# Editing a minibinder against an EutN/CcmL family protein

The target is an EutN/CcmL family microcompartment protein from *Photobacterium sanguinicancri*.

Target sequence: MILATVTGRVVATQKSDELRGFNLLLVTALGDDLEPVKDRTYVAVDCVGAGVNDHVLVEEYFALHKQEYKAMSIVGIVEKIHQGR

Starting binder: SNSITFRGPMRWLDDPRFRALLERRSGIDVDAVIRRTAGPPPRSKRGVPLQVVNIASRAATDRFVRAILAVRAELGQ

Predicted complex (target, then binder):
Amino acid sequence: MILATVTGRVVATQKSDELRGFNLLLVTALGDDLEPVKDRTYVAVDCVGAGVNDHVLVEEYFALHKQEYKAMSIVGIVEKIHQGR
Amino acid sequence: SNSITFRGPMRWLDDPRFRALLERRSGIDVDAVIRRTAGPPPRSKRGVPLQVVNIASRAATDRFVRAILAVRAELGQ
Repeated sequence: MILATVTGRVVATQKSDELRGFNLLLVTALGDDLEPVKDRTYVAVDCVGAGVNDHVLVEEYFALHKQEYKAMSIVGIVEKIHQGR
Repeated sequence: SNSITFRGPMRWLDDPRFRALLERRSGIDVDAVIRRTAGPPPRSKRGVPLQVVNIASRAATDRFVRAILAVRAELGQ
């Protein structure tokens, strides 16, 4: 599981029939300082209705027709991270 | 404390079948981690009703998130 920020939307005319109906977003991983890591951007399946600038929980797991694929999925919108208080 | 408060879709966390499988796969009692709000549930930017959840560690959050995806696949959602 990684923390990321939503940095864009995927508007693709090249979606396969298997991906039709899925919302795809661009997510950029957050470092330990909670800042975006510029070279760590991924396409993720949006399971939660996130939008640009949301902080999100992302996991490398996607399943279609009970087959597992190596793809990123957004599964939560971060409200707060409680550190070392 | 390295706890994480996040919002997940209510359709997963309010569905008894989804919840039972999620608890079994994650080992996390969903009722123990849900934070109830007064009034209407929060919504995502695309209008999805969300449930607020607080989980005490990043490792437990990772197990929960992985389990959500596995249950979703099992139920074809």

All structures and binding effects described here are computed, not measured.

## Round 1: S3→Y

What does S3→Y do in the binder's first strand? It is predicted to destabilize the complex strongly relative to the starting design, which remains the current lead. S3 lies against target H82 and shares a backbone hydrogen bond with it. The tyrosine variant has no reliable placement, perhaps because its ring crowds the paired strands.

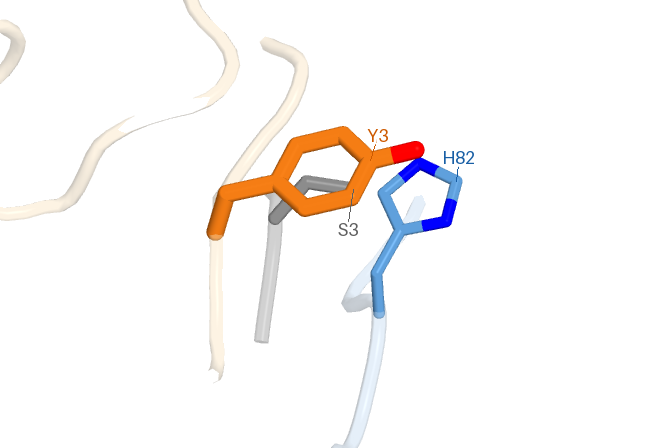
S3→Y beside target H82, with the old side chain gray, the new one orange and target residues blue. The close-ups each come from a single predicted structure, whose polar contacts are dashed; a bond that most other predictions lack is treated as absent in the text.

## Round 2: F6→L

How does F6→L, further along that strand, fare? A large destabilization is predicted, and the edit is dropped. F6 rests on target L57, whereas the variant finds no dependable fit. Leucine is also hydrophobic, so the ring's size or flat shape may be what matters.

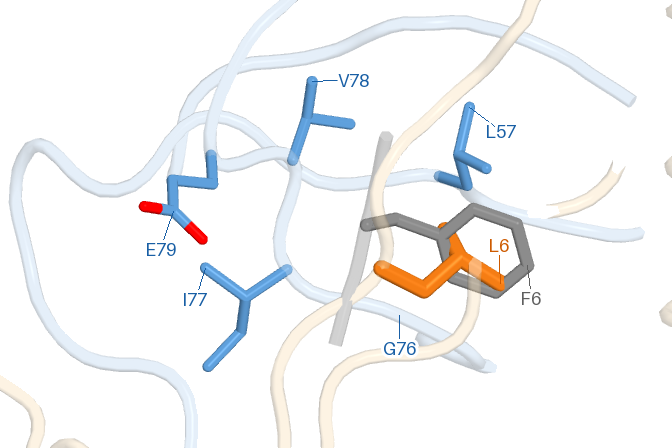
F6→L with target L57 and G76 through E79.

## Round 3: R66→A

What follows from R66→A in the binder's third helix? The complex is predicted to be much less stable, so R66 stays. Arginine lies along target E59 and forms a salt bridge with it. Alanine offers neither the reach nor the charge, which may explain why the variant's docking is uncertain.

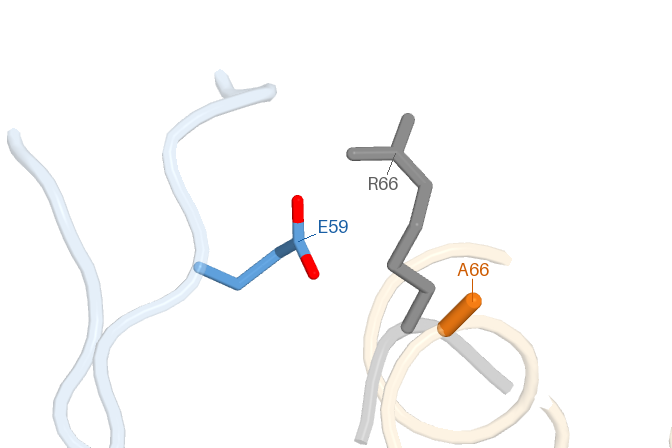
R66→A with target E59.

## Round 4: S44→N

What is the effect of S44→N in the binder's long loop? It is predicted to destabilize the complex sharply and is discarded. S44 nestles against target G49 and hydrogen bonds to the backbone of target V48 and G49. No clear binding arrangement emerges with asparagine, whose larger amide may not fit where a hydroxyl does.

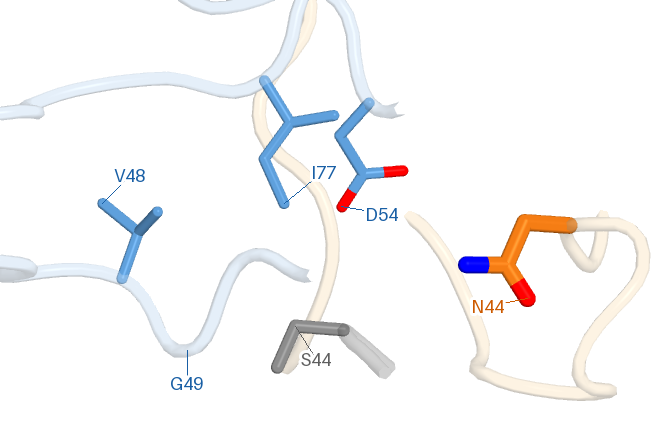
S44→N with target V48, G49, D54 and I77.

## Round 5: T5→Q

Where does T5→Q leave the design? Modelled stability falls steeply, and the current lead stands. In the first strand, T5 pairs its backbone with target E79 and K80, touches E79 and hydrogen bonds to H82. The glutamine variant cannot be placed with confidence. Threonine's short, branched side chain suits strands and may hold its hydroxyl at the proper distance.

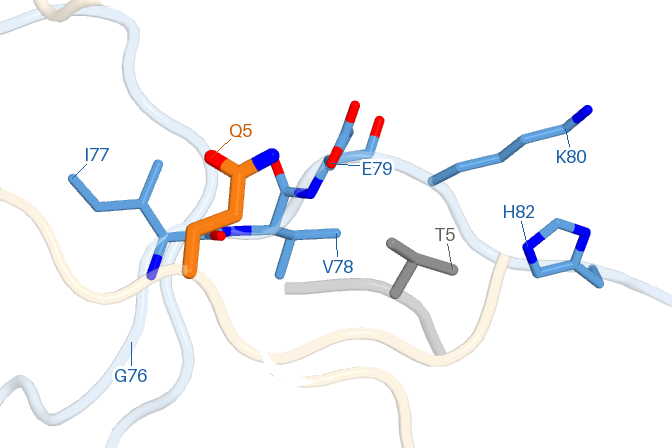
T5→Q with target G76 through K80 and H82.

## Round 6: R46→H

What happens with R46→H in the long loop? It is predicted to destabilize the complex greatly, so arginine is retained. R46 contacts target N23 and G49 and makes a backbone hydrogen bond with G49, but also sits near the like-charged target R9. Mostly neutral histidine could ease that repulsion, yet its variant has no settled position. Arginine's reach may matter more.

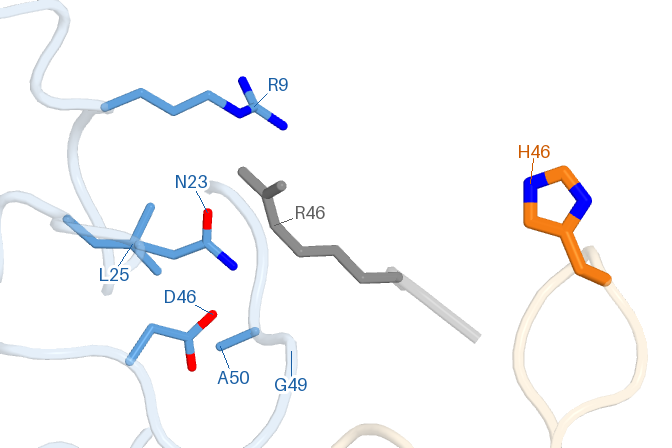
R46→H with target R9, N23, D46 and G49.

## Round 7: I4→E + V65→R + A73→L

What do I4→E + V65→R + A73→L do together? They are predicted to destabilize the complex severely, and none is kept. Binder I4, in the first strand, only grazes target M1 and K80. In the third helix, V65 sits among target M1, L57, E59 and V75, while A73 meets Y61. The variant's placement is unresolved. Arginine on that largely hydrophobic patch is a plausible cause, but the edits cannot be separated.

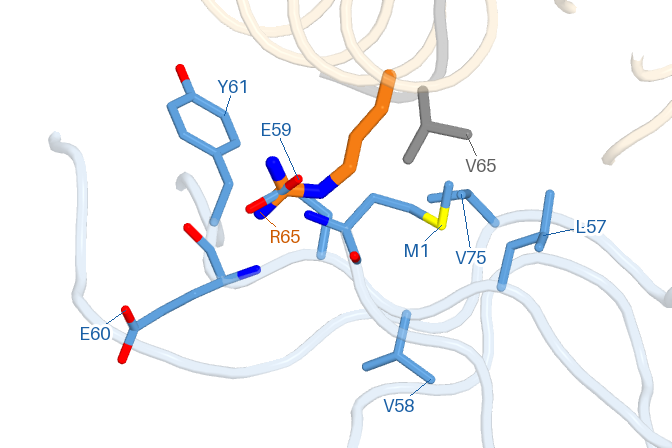
V65→R with target M1, L57, E59 and V75.

## Round 8: L50→Y

How does L50→Y in the binder's second strand turn out? The prediction is a far less stable complex, leaving the current lead in place. L50 only brushes target V48 and I77, which does little to explain why the variant lacks a credible fit. Tyrosine might disturb the binder's own packing.

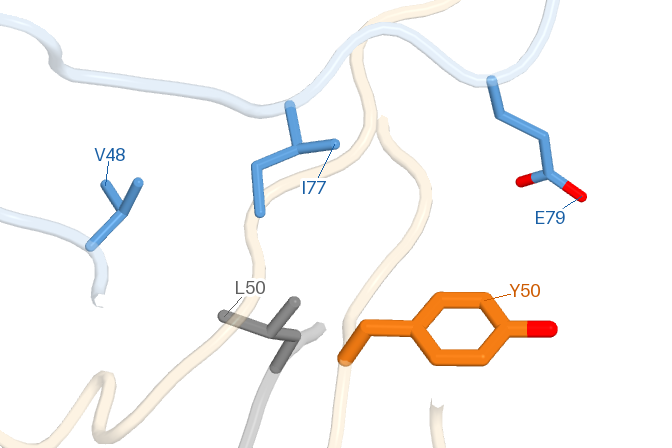
L50→Y with target V48, I77 and E79.

## Round 9: K45→L

What comes of K45→L in the long loop? It is predicted to destabilize the complex heavily and is set aside. K45 makes a backbone hydrogen bond with target G49, contacts G51 and D54, hydrogen bonds to the V52 backbone and forms a salt bridge with D54. Leucine has no charged amine for those last two interactions, a likely reason its variant fails to dock reliably.

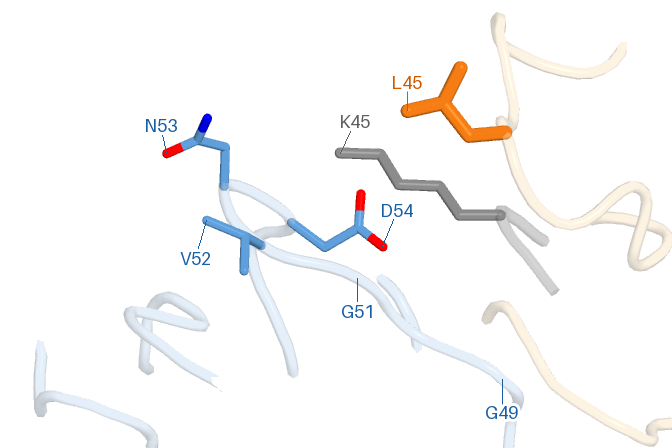
K45→L with target G49, G51, V52 and D54.

## Round 10: S1→Y

What does S1→Y do at the binder's N-terminus? A major destabilization is predicted, so serine remains. S1 forms a backbone hydrogen bond with target G84, while the variant has no well-defined pose. Tyrosine could in principle make the same bond, so the contacts leave this result unexplained.

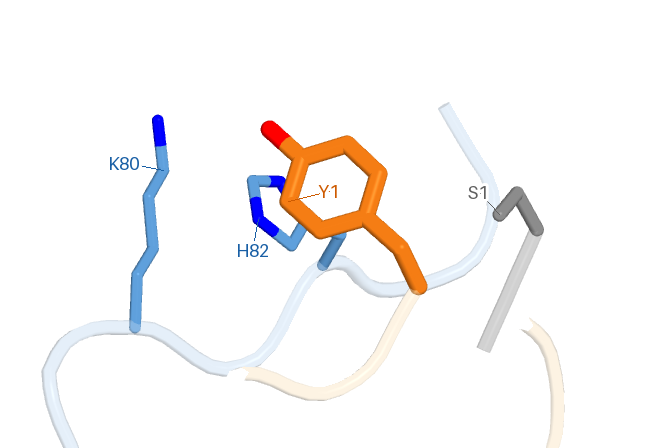
S1→Y with target K80 and H82.

## Round 11: S3→A

How does S3→A compare with the current lead? It is predicted to stabilize the complex, and this variant becomes the current lead. Like serine, A3 lies against target H82 and keeps the backbone hydrogen bond. The unchanged contacts do not explain the gain, but alongside the tyrosine result it suggests that this strand position wants a small side chain and needs no hydroxyl.

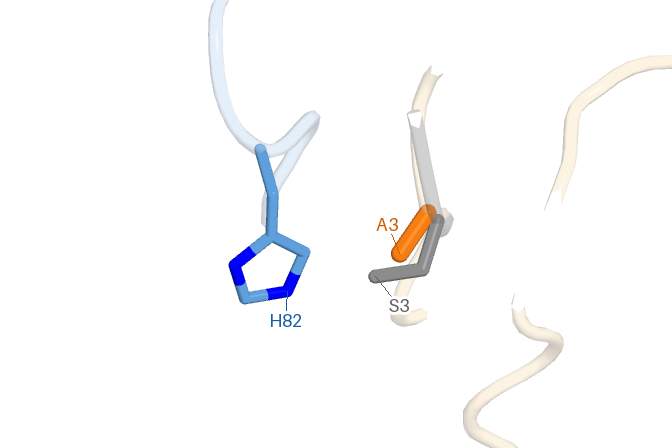
S3→A with target H82.

## Round 12: R7→E

What is the result of R7→E in the first strand? It is predicted to destabilize the complex strongly and is not adopted. In the current lead, R7 touches target I77 and pairs with its backbone; in the starting design it also forms a salt bridge with E79. The glutamate variant has no trustworthy placement, possibly because E79 repels it.

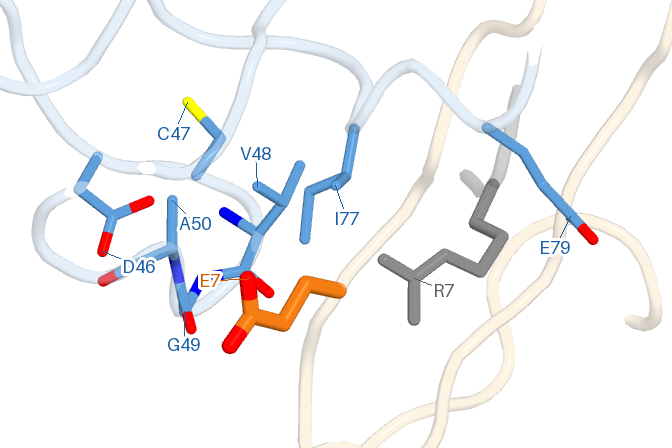
R7→E with target D46, V48, I77 and E79.

## Round 13: R46→A + V48→R + D62→S

How does the binder respond to R46→A + V48→R + D62→S? Computed stability drops sharply, and all three are dropped. In the long loop, R46 now has a hydrogen bond to target N23 and a salt bridge with D46, besides its G49 contacts, and binder V48 touches target V48. In the third helix, D62 contacts target M1 and hydrogen bonds to its backbone, despite the like-charged E59 nearby. How the variant would dock is unclear. Losing those polar interactions may hurt, but no edit can be singled out.

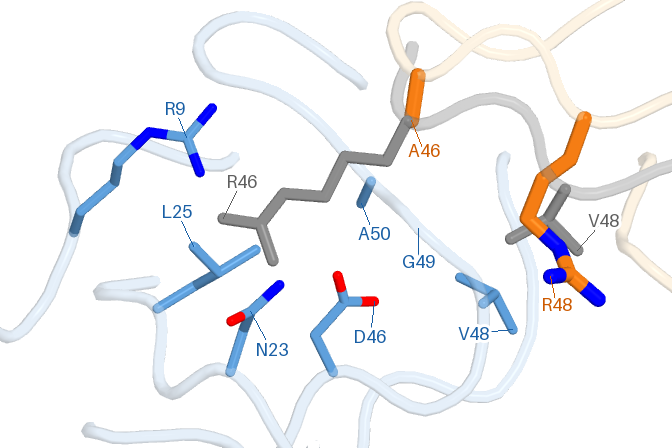
R46→A + V48→R with target R9, N23, D46, V48 and G49.

## Round 14: N54→R

What does N54→R do in the second strand? It is predicted to destabilize the complex by a wide margin, so the current lead holds. N54 makes only glancing contact with target H82, and the arginine variant finds no convincing position. So light a contact does not account for the loss.

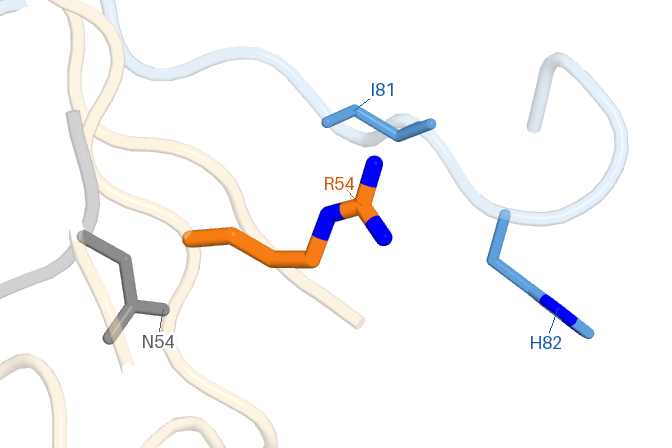
N54→R with target I81 and H82.

## Round 15: N2→E

What changes with N2→E, just before the first strand? The edit is predicted to stabilize the complex and joins S3→A in the current lead. E2 lies against target I81, as asparagine does. Elsewhere, binder R58 gains contact with target M1, and binder R72 with target C47. Binder R7 loses its packing against target I77, R11 its hydrogen bond to the target's C47 backbone, and W12 its contact with target V75. The gain may reflect this resettling, since E2 shows no new salt bridge.

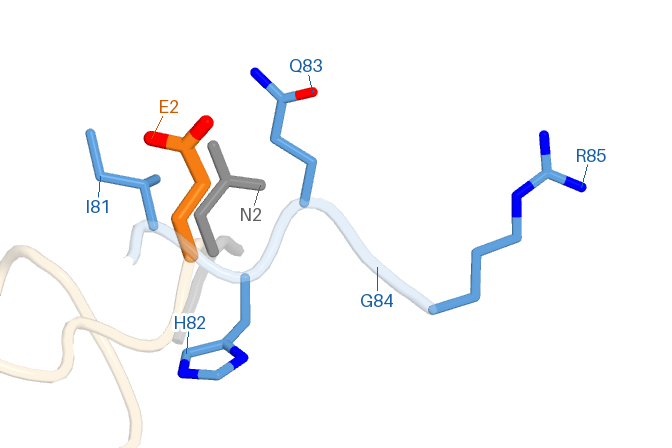
N2→E with target I81 through R85.

## Round 16: K45→L + R46→Q + D62→N

What is the joint effect of K45→L + R46→Q + D62→N? They are predicted to destabilize the complex greatly and are discarded. They remove the charge of K45 beside target D54, shorten R46 beside target N23 and G49, and neutralize D62 beside target M1 and E59. No dependable arrangement results. K45→L alone gives a large predicted loss in round 9 and may suffice here, so little can be said of the other two.

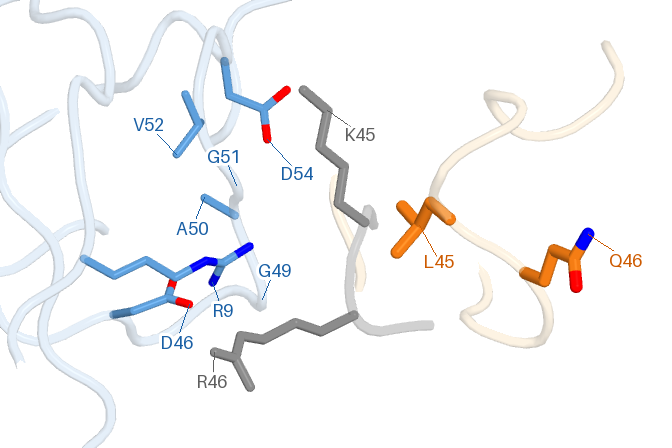
K45→L + R46→Q with target R9, D46, G49, V52 and D54.

## Round 17: V48→R

What does V48→R do on its own? It is predicted to destabilize the complex, though less drastically than the earlier losses, and the current lead is unchanged. Binder V48 skims target V48 and G49, while arginine makes no lasting target contact. Binder R7 regains its packing against target I77, but K45 loses its hydrogen bond to the target's V52 backbone, and R46 its backbone bond with target G49. The edit may therefore unsettle the surrounding loop.

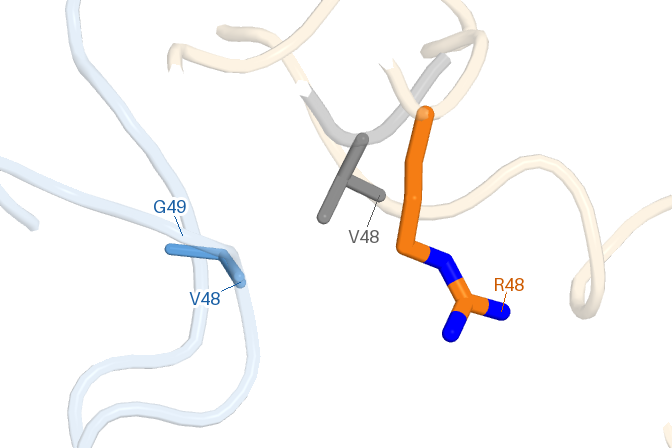
Binder V48→R with target V48 and G49.

## Round 18: G8→V + V48→R + V65→L

How do G8→V + V48→R + V65→L fare together? They are predicted to stabilize the complex, and all three enter the current lead. In the first strand, V8 lightly touches target V75 and G76, where glycine has no steady contact. R48 just reaches target C47. In the third helix, V65 of the previous lead contacts target M1 and V75, and the longer L65 adds L57 and E59.

Binder W12 also gains contact with target V48 and V75, and binder I68 with V75. Binder S44 and R46 lose hydrogen bonds to the target's G49 backbone, and R58 loses contact with target L3. Fuller hydrophobic packing plausibly outweighs these losses. Since V48→R alone is unfavorable, G8→V or V65→L is the likelier source of the gain, but neither is tested alone.

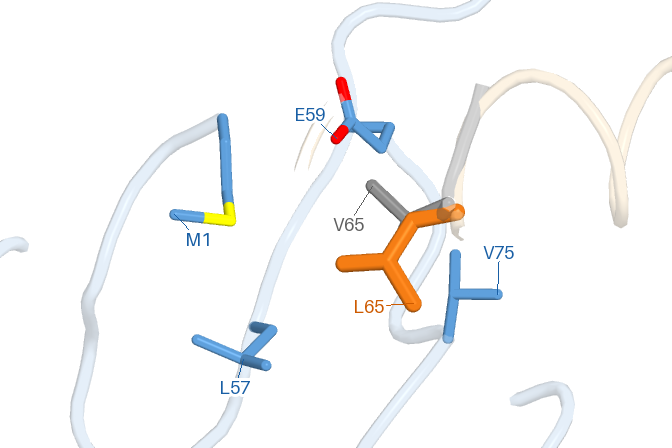
V65→L with target M1, L57, E59 and V75.

## The resulting design

The best design overall carries N2→E + S3→A + G8→V + V48→R + V65→L. It is predicted to form a far more stable complex than the starting binder, with a confidently modelled interface.

Final binder: SEAITFRVPMRWLDDPRFRALLERRSGIDVDAVIRRTAGPPPRSKRGRPLQVVNIASRAATDRFLRAILAVRAELGQ

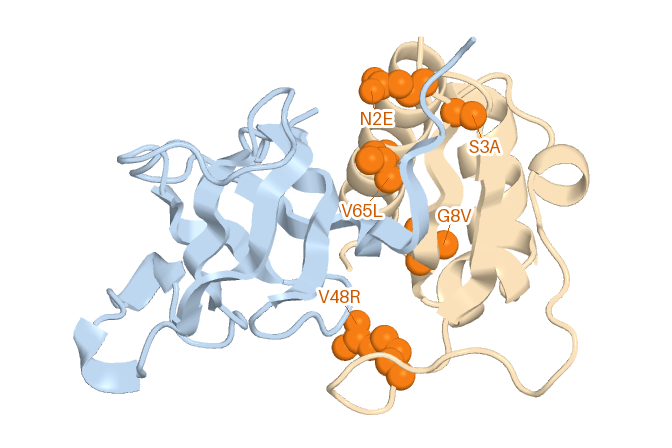
The final complex, with the target pale blue, the binder pale orange and side chains that differ from the start as orange spheres.

## What this target wants

The predictions favor a binder strand that pairs with the target's backbone from I77 to H82. Along it, they prefer small alanine at binder position 3, threonine at 5 for target H82, an aromatic ring at 6 for L57 and arginine at 7 for E79. Just before it, glutamate at 2 does better than asparagine.

At the target's loop around G49, they favor compact serine at binder position 44, lysine at 45 reaching target D54, and arginine at 46.

Over target M1, L57, Y61 and V75, the favored design places hydrophobic L65, I68, L69 and A73 from its third helix, with R66 pairing with target E59 and W12 covering target C47, V48 and V75. Of these positions, only 66 is tested by a single edit.

The predictions argue against tyrosine at binder positions 1, 3 and 50, larger side chains at 5 and 44, arginine at 54 or as a lone edit at 48, and loss of the positive charges at 7, 45 and 66.